The surface this binder covered had two parts: a helical patch bearing leucines and a histidine, and a loop-rich stretch where aromatic side chains lay among acidic ones. It belonged to a DUF2007 domain-containing protein from a Gammaproteobacteria bacterium, and the binder was an 84-residue helical minibinder. All structures and binding outcomes here were computed predictions, not measurements.

Target sequence: MRLVYTDQNRLLVEHARNVVENAGIEVTLRNEWVGGASGEVSPTAAWLEVWVVEDADEQPALAAIEAAQRTTDGPDRVCANCGEASPAGFAQCWNCEASF

Starting binder: SRLRRLKRSLRRKLVEIFRQTRNQPYSHPLVENMIRKIHRIESKEAVRELIELVEIFREVYGKYVDEELFNDLFRELRELLEEQ

A model of the two together, with the target as the first chain:
């Protein structure tokens, strides 16, 4: 197994895991915080590290994480179904969910 | 209906939050996910889960966003919780 992402913010860890899984790569989560000095463990605070199961998947997983971290720029996209404007990068209209 | 208008107002505010965080990593897919969850809310439990996600999002990105926008968003989320 190889470590590909770690963060103290569980939201970022969960998202990085989803990015790697969506690329078709098998992952596991590891929690380095168990029974610490604070005595407090929450399920969402327990997800600090993303690991790929197969060593050969390390570089593809790192590339997928890097691609997902890129910001989005550009003009709004106008929805053909409802006419509302969504920010560049949205896959679906914020108002009606129509695909772009 | 009041419920439909509330959900639309919440989604619009999330779009505005994204516009203020668009240069930050992960903001785009995280905001899209929250908007999708609002479309599909059918229980108090789903609203509570969404509130928790927004609280965590604010912990990471709140310094980039007008404080009043989050205050208004949480007020409307609490209203949504009562409507369920």
């Amino acid at each position: 197994m190889r470590l590909v992402y770690t963060d103290q913010n569980r939201l970022l860890v969960e998202h990085a895991r989803n990015v790697v899984e969506n690329a078709g790569i098998e992952v596991t989560l590891r929690n380095e915080w168990v029974g610490g000095a604070s005595g407090e463990v929450s399920p969402t605070a327990a997800w600090l590290e993303v690991w790929v199961v197969e060593d050969a998947d390390e570089q593809p997983a790192l590339a997928a994480i890097e691609a997902a971290q890129r910001t989005t720029d550009g003009p709004d996209r106008v929805c053909a179904n409802c006419g509302e404007a969504s920010p560049a990068g949205f896959a679906q209209c914020w108002n009606c969910e129509a695909s772009f | 209906s009041r419920l439909r208008r509330l959900k639309r107002s919440l989604r619009r505010k999330l779009v505005e939050i994204f516009r203020q965080t668009r240069n930050q990593p992960y903001s785009h897919p995280l905001v899209e996910n929250m908007i999708r969850k609002i479309h599909r809310i059918e229980s108090k439990e789903a609203v509570r889960e969404l509130i928790e996600l927004v609280e965590i999002f604010r912990e990471v990105y709140g310094k980039y966003v007008d404080e009043e926008l989050f205050n208004d968003l949480f007020r409307e989320l609490r209203e949504l919780l009562e409507e369920q």

Each candidate was made from the baseline, the best design up to that point, and compared with it.

## Candidate 1: Arg8Lys and Tyr26Asp

Arg8Lys in helix 1 and Tyr26Asp in the following loop left computed binding about level. Lys8 kept the salt bridge to target Glu84 and the packing on Trp94, but lost the hydrogen bond to Asp-like amide Asn95. Where Tyr26 had lain against target Leu12, His15, Ala68 and Gln69, the small, charged aspartate reached only Leu12. The binder shifted and made new contacts, including a salt bridge from its Arg12 to Glu84, which may have compensated. Neither change was kept.

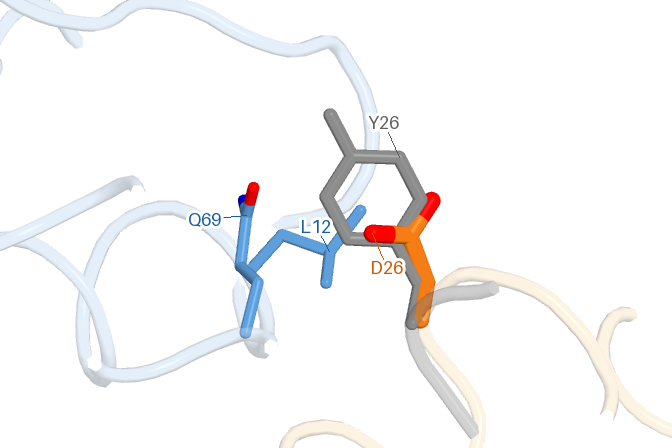
Tyr26Asp near target Leu12 and Gln69, with the old binder laid onto the new pose; in close-ups the old side chain is gray, the new one orange and target residues blue. Dashes in these pictures mark polar contacts in a single prediction; the text follows the consensus of the predictions, so the two can differ.

## Candidate 2: His39Lys

The predicted effect of His39Lys, in helix 2, was negative. Lysine still packed on target Glu97, but its hydrogen bond went to the backbone of Asn95 instead of Trp94. Binder Arg11 and Ile35 also lost contacts with Trp94, suggesting that the compact histidine ring supported the fit around this tryptophan. His39 stayed.

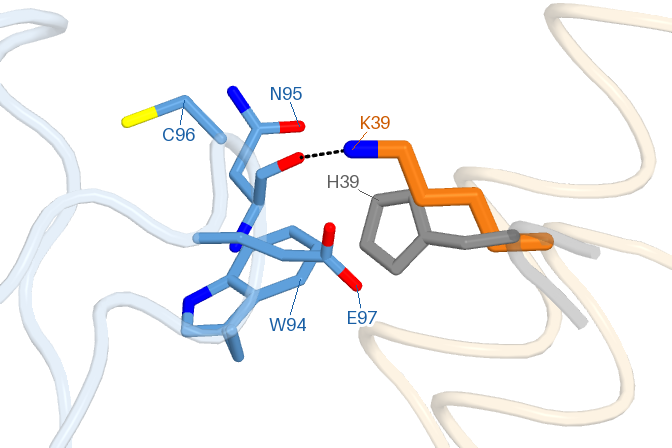
His39Lys with target Trp94, Asn95, Cys96 and Glu97.

## Candidate 3: Gln24Glu and Phe57Tyr

Combining Gln24Glu in the loop with Phe57Tyr in helix 3 made no appreciable difference in silico. Position 24 only grazed target Thr71 either way, and Tyr57 brushed Leu11 where phenylalanine had no stable contact. The added charge and hydroxyl apparently found no partners, and the baseline stood.

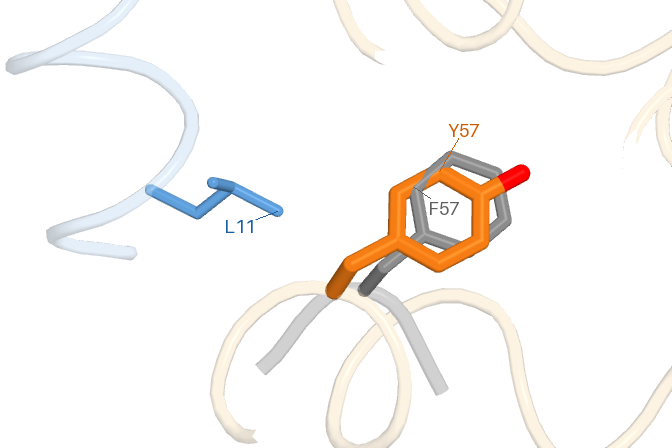
Phe57Tyr beside target Leu11.

## Candidate 4: Arg19Glu

Computed binding went down with Arg19Glu in helix 1. Arginine had formed a salt bridge with target Asp76, whereas glutamate put a negative charge beside that carboxylate. Exchanging attraction for repulsion was the likely cause, and the change was dropped.

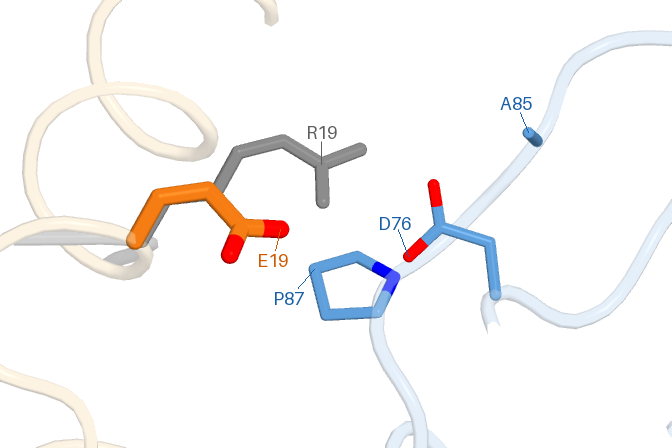
Arg19Glu with target Asp76, Ala85 and Pro87.

## Candidate 5: Ile56Leu

With Ile56Leu in helix 3, the modelled interface improved greatly. Isoleucine had packed only on target Leu11. Leucine lay against Asn9, Arg10 and Leu11, and its backbone hydrogen-bonded to Asn9. Nearby, binder Glu52 met Arg10, Phe57 met Leu11, and Glu59 hydrogen-bonded to Asn9. Leucine branches farther from the backbone than its isomer and suits helices better, which may have let this whole segment settle against the target. This became the baseline.

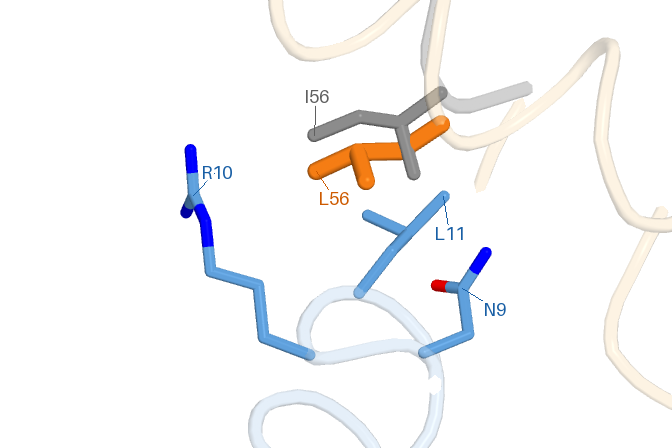
Ile56Leu against target Asn9, Arg10 and Leu11.

## Candidate 6: Arg11Tyr and Arg22Ile

Arg11Tyr in helix 1, together with Arg22Ile in the loop, underperformed by a wide margin in silico. Arg11 had packed on target Trp94 and hydrogen-bonded to the backbones of Trp94 and Asn95, while Arg22 had only skimmed the surface. The new complex could not be placed reliably, so its contacts were unknown. Losing Arg11's hydrogen bonds was a plausible cause, but the changes were not separated. Both were discarded.

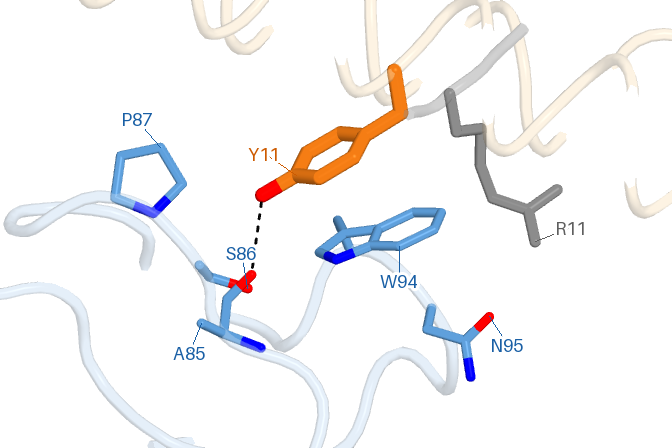
Arg11Tyr near target Pro87, Trp94 and Asn95.

## Candidate 7: Arg19Lys and Asn23Pro

The pairing of Arg19Lys in helix 1 with Asn23Pro in the loop had a strongly negative predicted effect. Lysine preserved the salt bridge to target Asp76, and proline gave up only a faint touch on Thr71. Yet the binder moved, losing Tyr26's packing on target Ala68, Glu52's on Arg10, and Leu56's hydrogen bond to Asn9. Proline may have constrained the loop, or lysine's shorter reach may have mattered. Neither was retained.

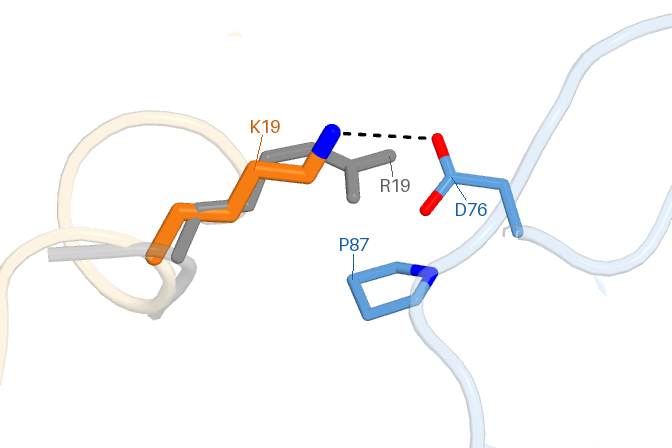
Arg19Lys with target Asp76 and Pro87, the old binder laid onto the new pose.

## Candidate 8: Glu32Tyr and Arg40Phe

The modelled interface deteriorated when helix 2 received Glu32Tyr and Arg40Phe. Tyr32 still packed on target Phe90 and traded a hydrogen bond to Ala91's backbone for bonds to Gln92, which binder Arg36 also reached. Phe40 made no lasting contact, where arginine had paired with target Glu97. That lost salt bridge may have outweighed the gains, though it was not tested alone. The baseline was unchanged.

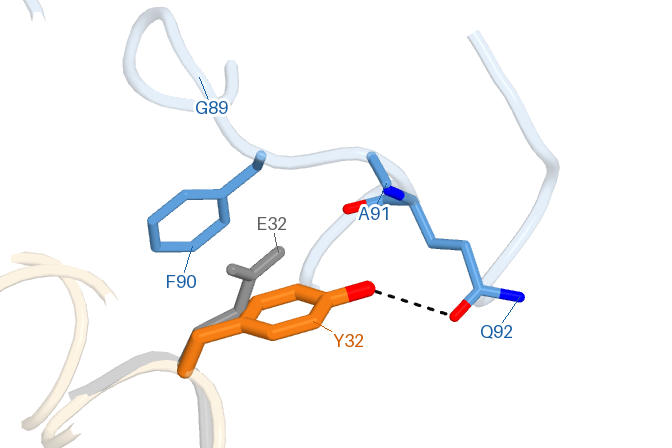
Glu32Tyr beside target Phe90, Ala91 and Gln92.

## Candidate 9: Phe18Ala and Val60Ala

Phe18Ala in helix 1 plus Val60Ala in helix 3 outperformed the baseline in silico. Ala18 kept contact with target Phe90 but not Pro87, and Ala60 only grazed Asn9 and Leu12, on which valine had packed. Binder Arg19 now met Pro87, and Glu32 gained contacts with Ala91 and Gln92, while His28 lost Gly89 and Glu59 lost Asn9. Less bulk may have allowed better seating, but these mixed contacts did not clearly explain the gain. Both alanines were carried forward.

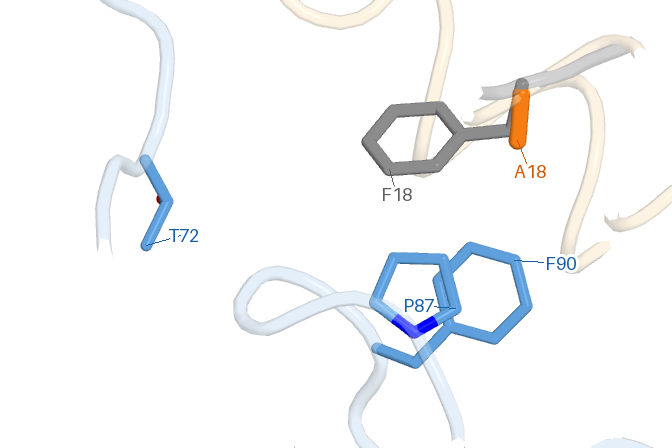
Phe18Ala with target Thr72, Pro87 and Phe90.

## Candidate 10: Leu56Ala and Phe57Leu

Leu56Ala and Phe57Leu, neighbours in helix 3, sent computed binding down. Ala56 retained the backbone hydrogen bond to target Asn9 and contact with Leu11, but no longer packed on Asn9 or Arg10. Leu57 touched Leu11 as phenylalanine had, so the shortened side chain at 56 seemed the likelier cause. The pair was set aside.

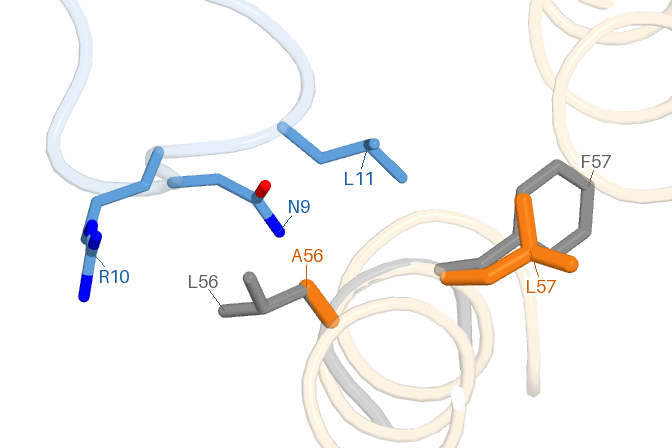
Leu56Ala and Phe57Leu facing target Asn9, Arg10 and Leu11.

## Candidate 11: Val31Met and Leu56Gly

A design carrying Val31Met in helix 2 and Leu56Gly in helix 3 underperformed in silico. Position 31 remained marginal to target Phe90. Gly56 kept the backbone hydrogen bond to Asn9 but none of leucine's packing, and binder Glu52 lost its salt bridge to Arg10. As with alanine, the hydrogen bond seemed insufficient without the side chain. Neither change was adopted.

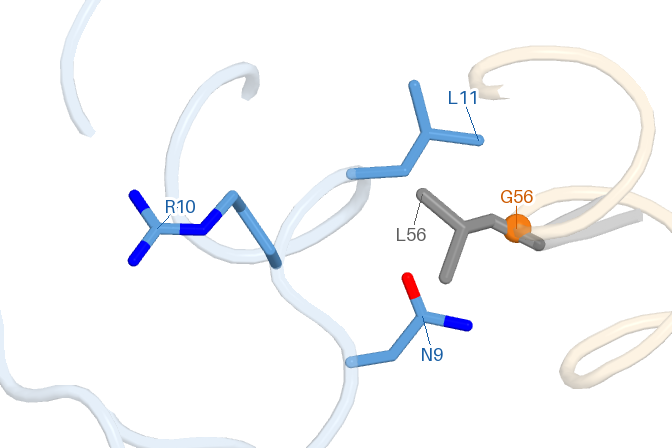
Leu56Gly facing target Asn9, Arg10 and Leu11.

## Candidate 12: His28Thr and Glu32Ile

For His28Thr and Glu32Ile, both in helix 2, the predicted effect was neutral. Thr28 packed on target Gly89 as well as Phe90. Ile32 kept Phe90 but could not replace glutamate's hydrogen bonds to the Ala91 and Gln92 backbones, and binder Arg8 lost its links to Glu84 and Asn95. The contacts did not reveal why these losses cost so little. The baseline remained.

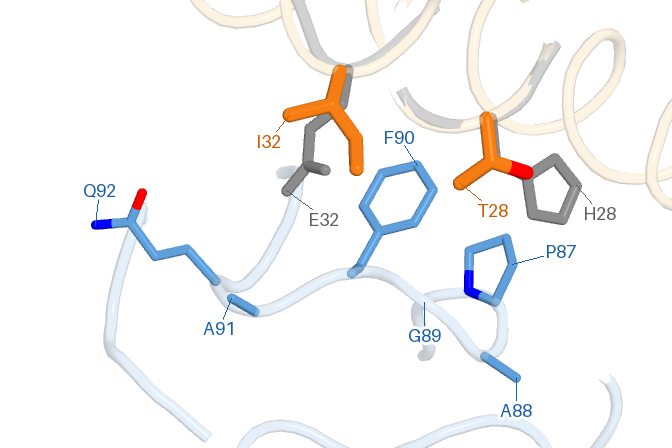
His28Thr and Glu32Ile along target Gly89, Phe90, Ala91 and Gln92.

## Candidate 13: Arg12Val and Phe57Leu

Computed binding held steady with Arg12Val in helix 1 and Phe57Leu in helix 3. Val12 still packed on target Trp94 and Leu57 on Leu11, while binder Arg22 gained a salt bridge to Asp73. Position 12 seemed not to need its charge, and leucine's apparent tolerance at 57 supported blaming Leu56Ala earlier. Neither change was kept.

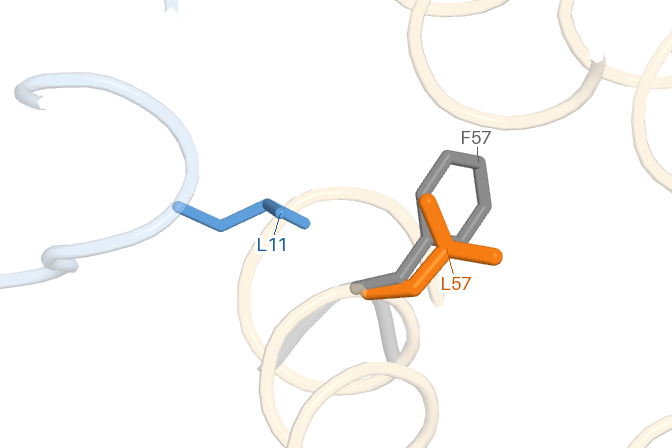
Phe57Leu beside target Leu11.

## Candidate 14: Arg12Gln and Tyr26Phe

After Arg12Gln in helix 1 and Tyr26Phe in the loop, computed binding went up. Gln12 packed on target Trp94 as arginine had. Phe26 kept tyrosine's contacts with His15, Ala68 and Gln69 and added Tyr5 and Ala16, while binder Ala60 packed on Leu12. Without a hydroxyl, the ring may have fitted this largely nonpolar patch better, although the credit could not be divided between the changes. Both entered the baseline.

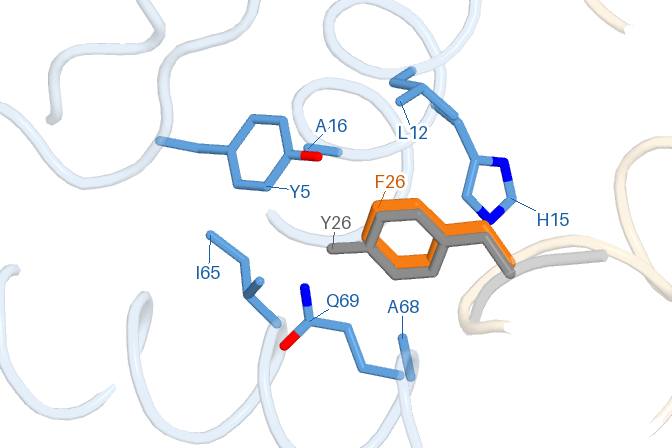
Tyr26Phe among target Tyr5, His15, Ala16, Ala68 and Gln69.

## Candidate 15: Met34Phe

Met34Phe in helix 2 left the modelled interface about as good as before. The ring reached target Leu11, where methionine had no consistent contact, but binder Ala60 lost its packing on Leu12. The gain and loss may have cancelled, and Met34 stayed.

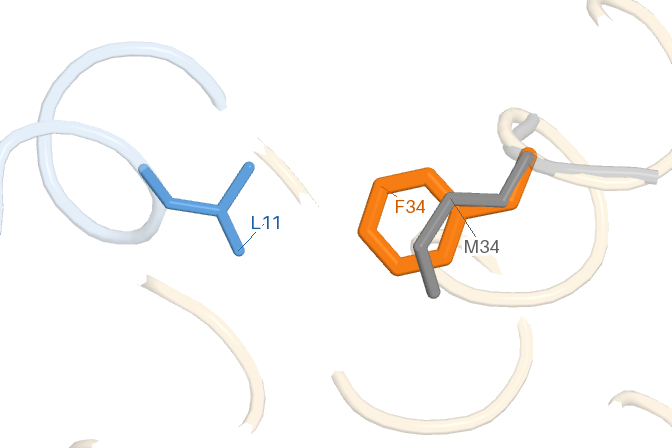
Met34Phe near target Leu11.

## Candidate 16: Phe26Trp

The loop change Phe26Trp performed on a par with the baseline in silico. Tryptophan kept phenylalanine's contacts, added target Leu12 and Ile65, and hydrogen-bonded to the backbone of Ala68. The patch had room for a larger ring, but the extra contacts brought no predicted advantage, so Phe26 was retained.

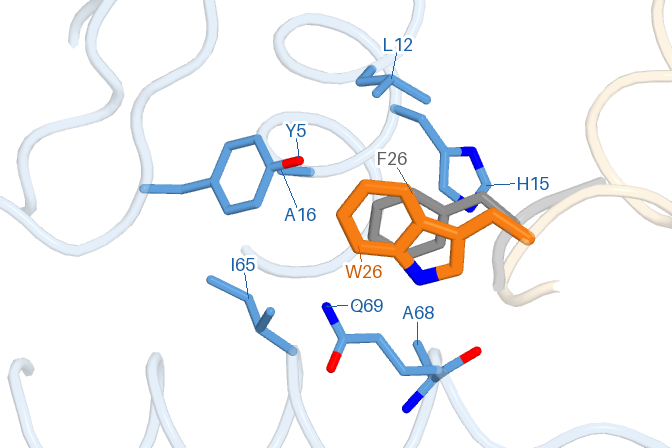
Phe26Trp among target Tyr5, Leu12, His15, Ile65 and Ala68.

## What the target wanted from a binder

The best design was candidate 14, carrying Arg12Gln, Phe18Ala, Tyr26Phe, Ile56Leu and Val60Ala. It far outperformed the start in silico, with a confidently predicted interface.

Final binder: SRLRRLKRSLRQKLVEIARQTRNQPFSHPLVENMIRKIHRIESKEAVRELIELVELFREAYGKYVDEELFNDLFRELRELLEEQ

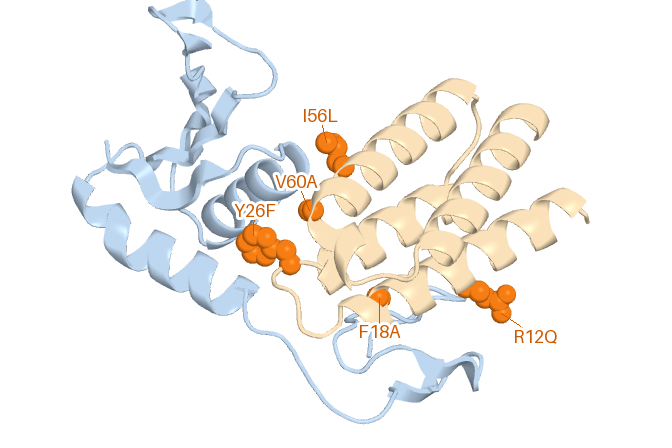
The final complex, with the target pale blue, the binder pale orange and side chains that differ from the start as orange spheres.

On the helical patch, the predictions favored leucine at binder position 56, covering target Asn9, Arg10 and Leu11. It outperformed isoleucine, and designs with alanine or glycine there fell back. At position 26, phenylalanine and tryptophan served equally against target Tyr5, His15 and Ala68, although an earlier design had tolerated aspartate.

On the loop-rich stretch, the predictions favored positive side chains facing acidic ones: binder Arg19 at target Asp76 and, less certainly, Arg40 at Glu97. Binder Arg11, Val15, Ile35 and His39 surrounded target Trp94, with histidine preferred to lysine at 39. Alanines at 18 and 60 were favored as a pair, while positions 12, 32, 34 and 57 appeared more permissive.

The predictions argued against a negative charge beside target Asp76 and against shrinking Leu56. They also strongly disfavored Arg11Tyr with Arg22Ile, and Arg19Lys with Asn23Pro, without showing which member of either pair was responsible.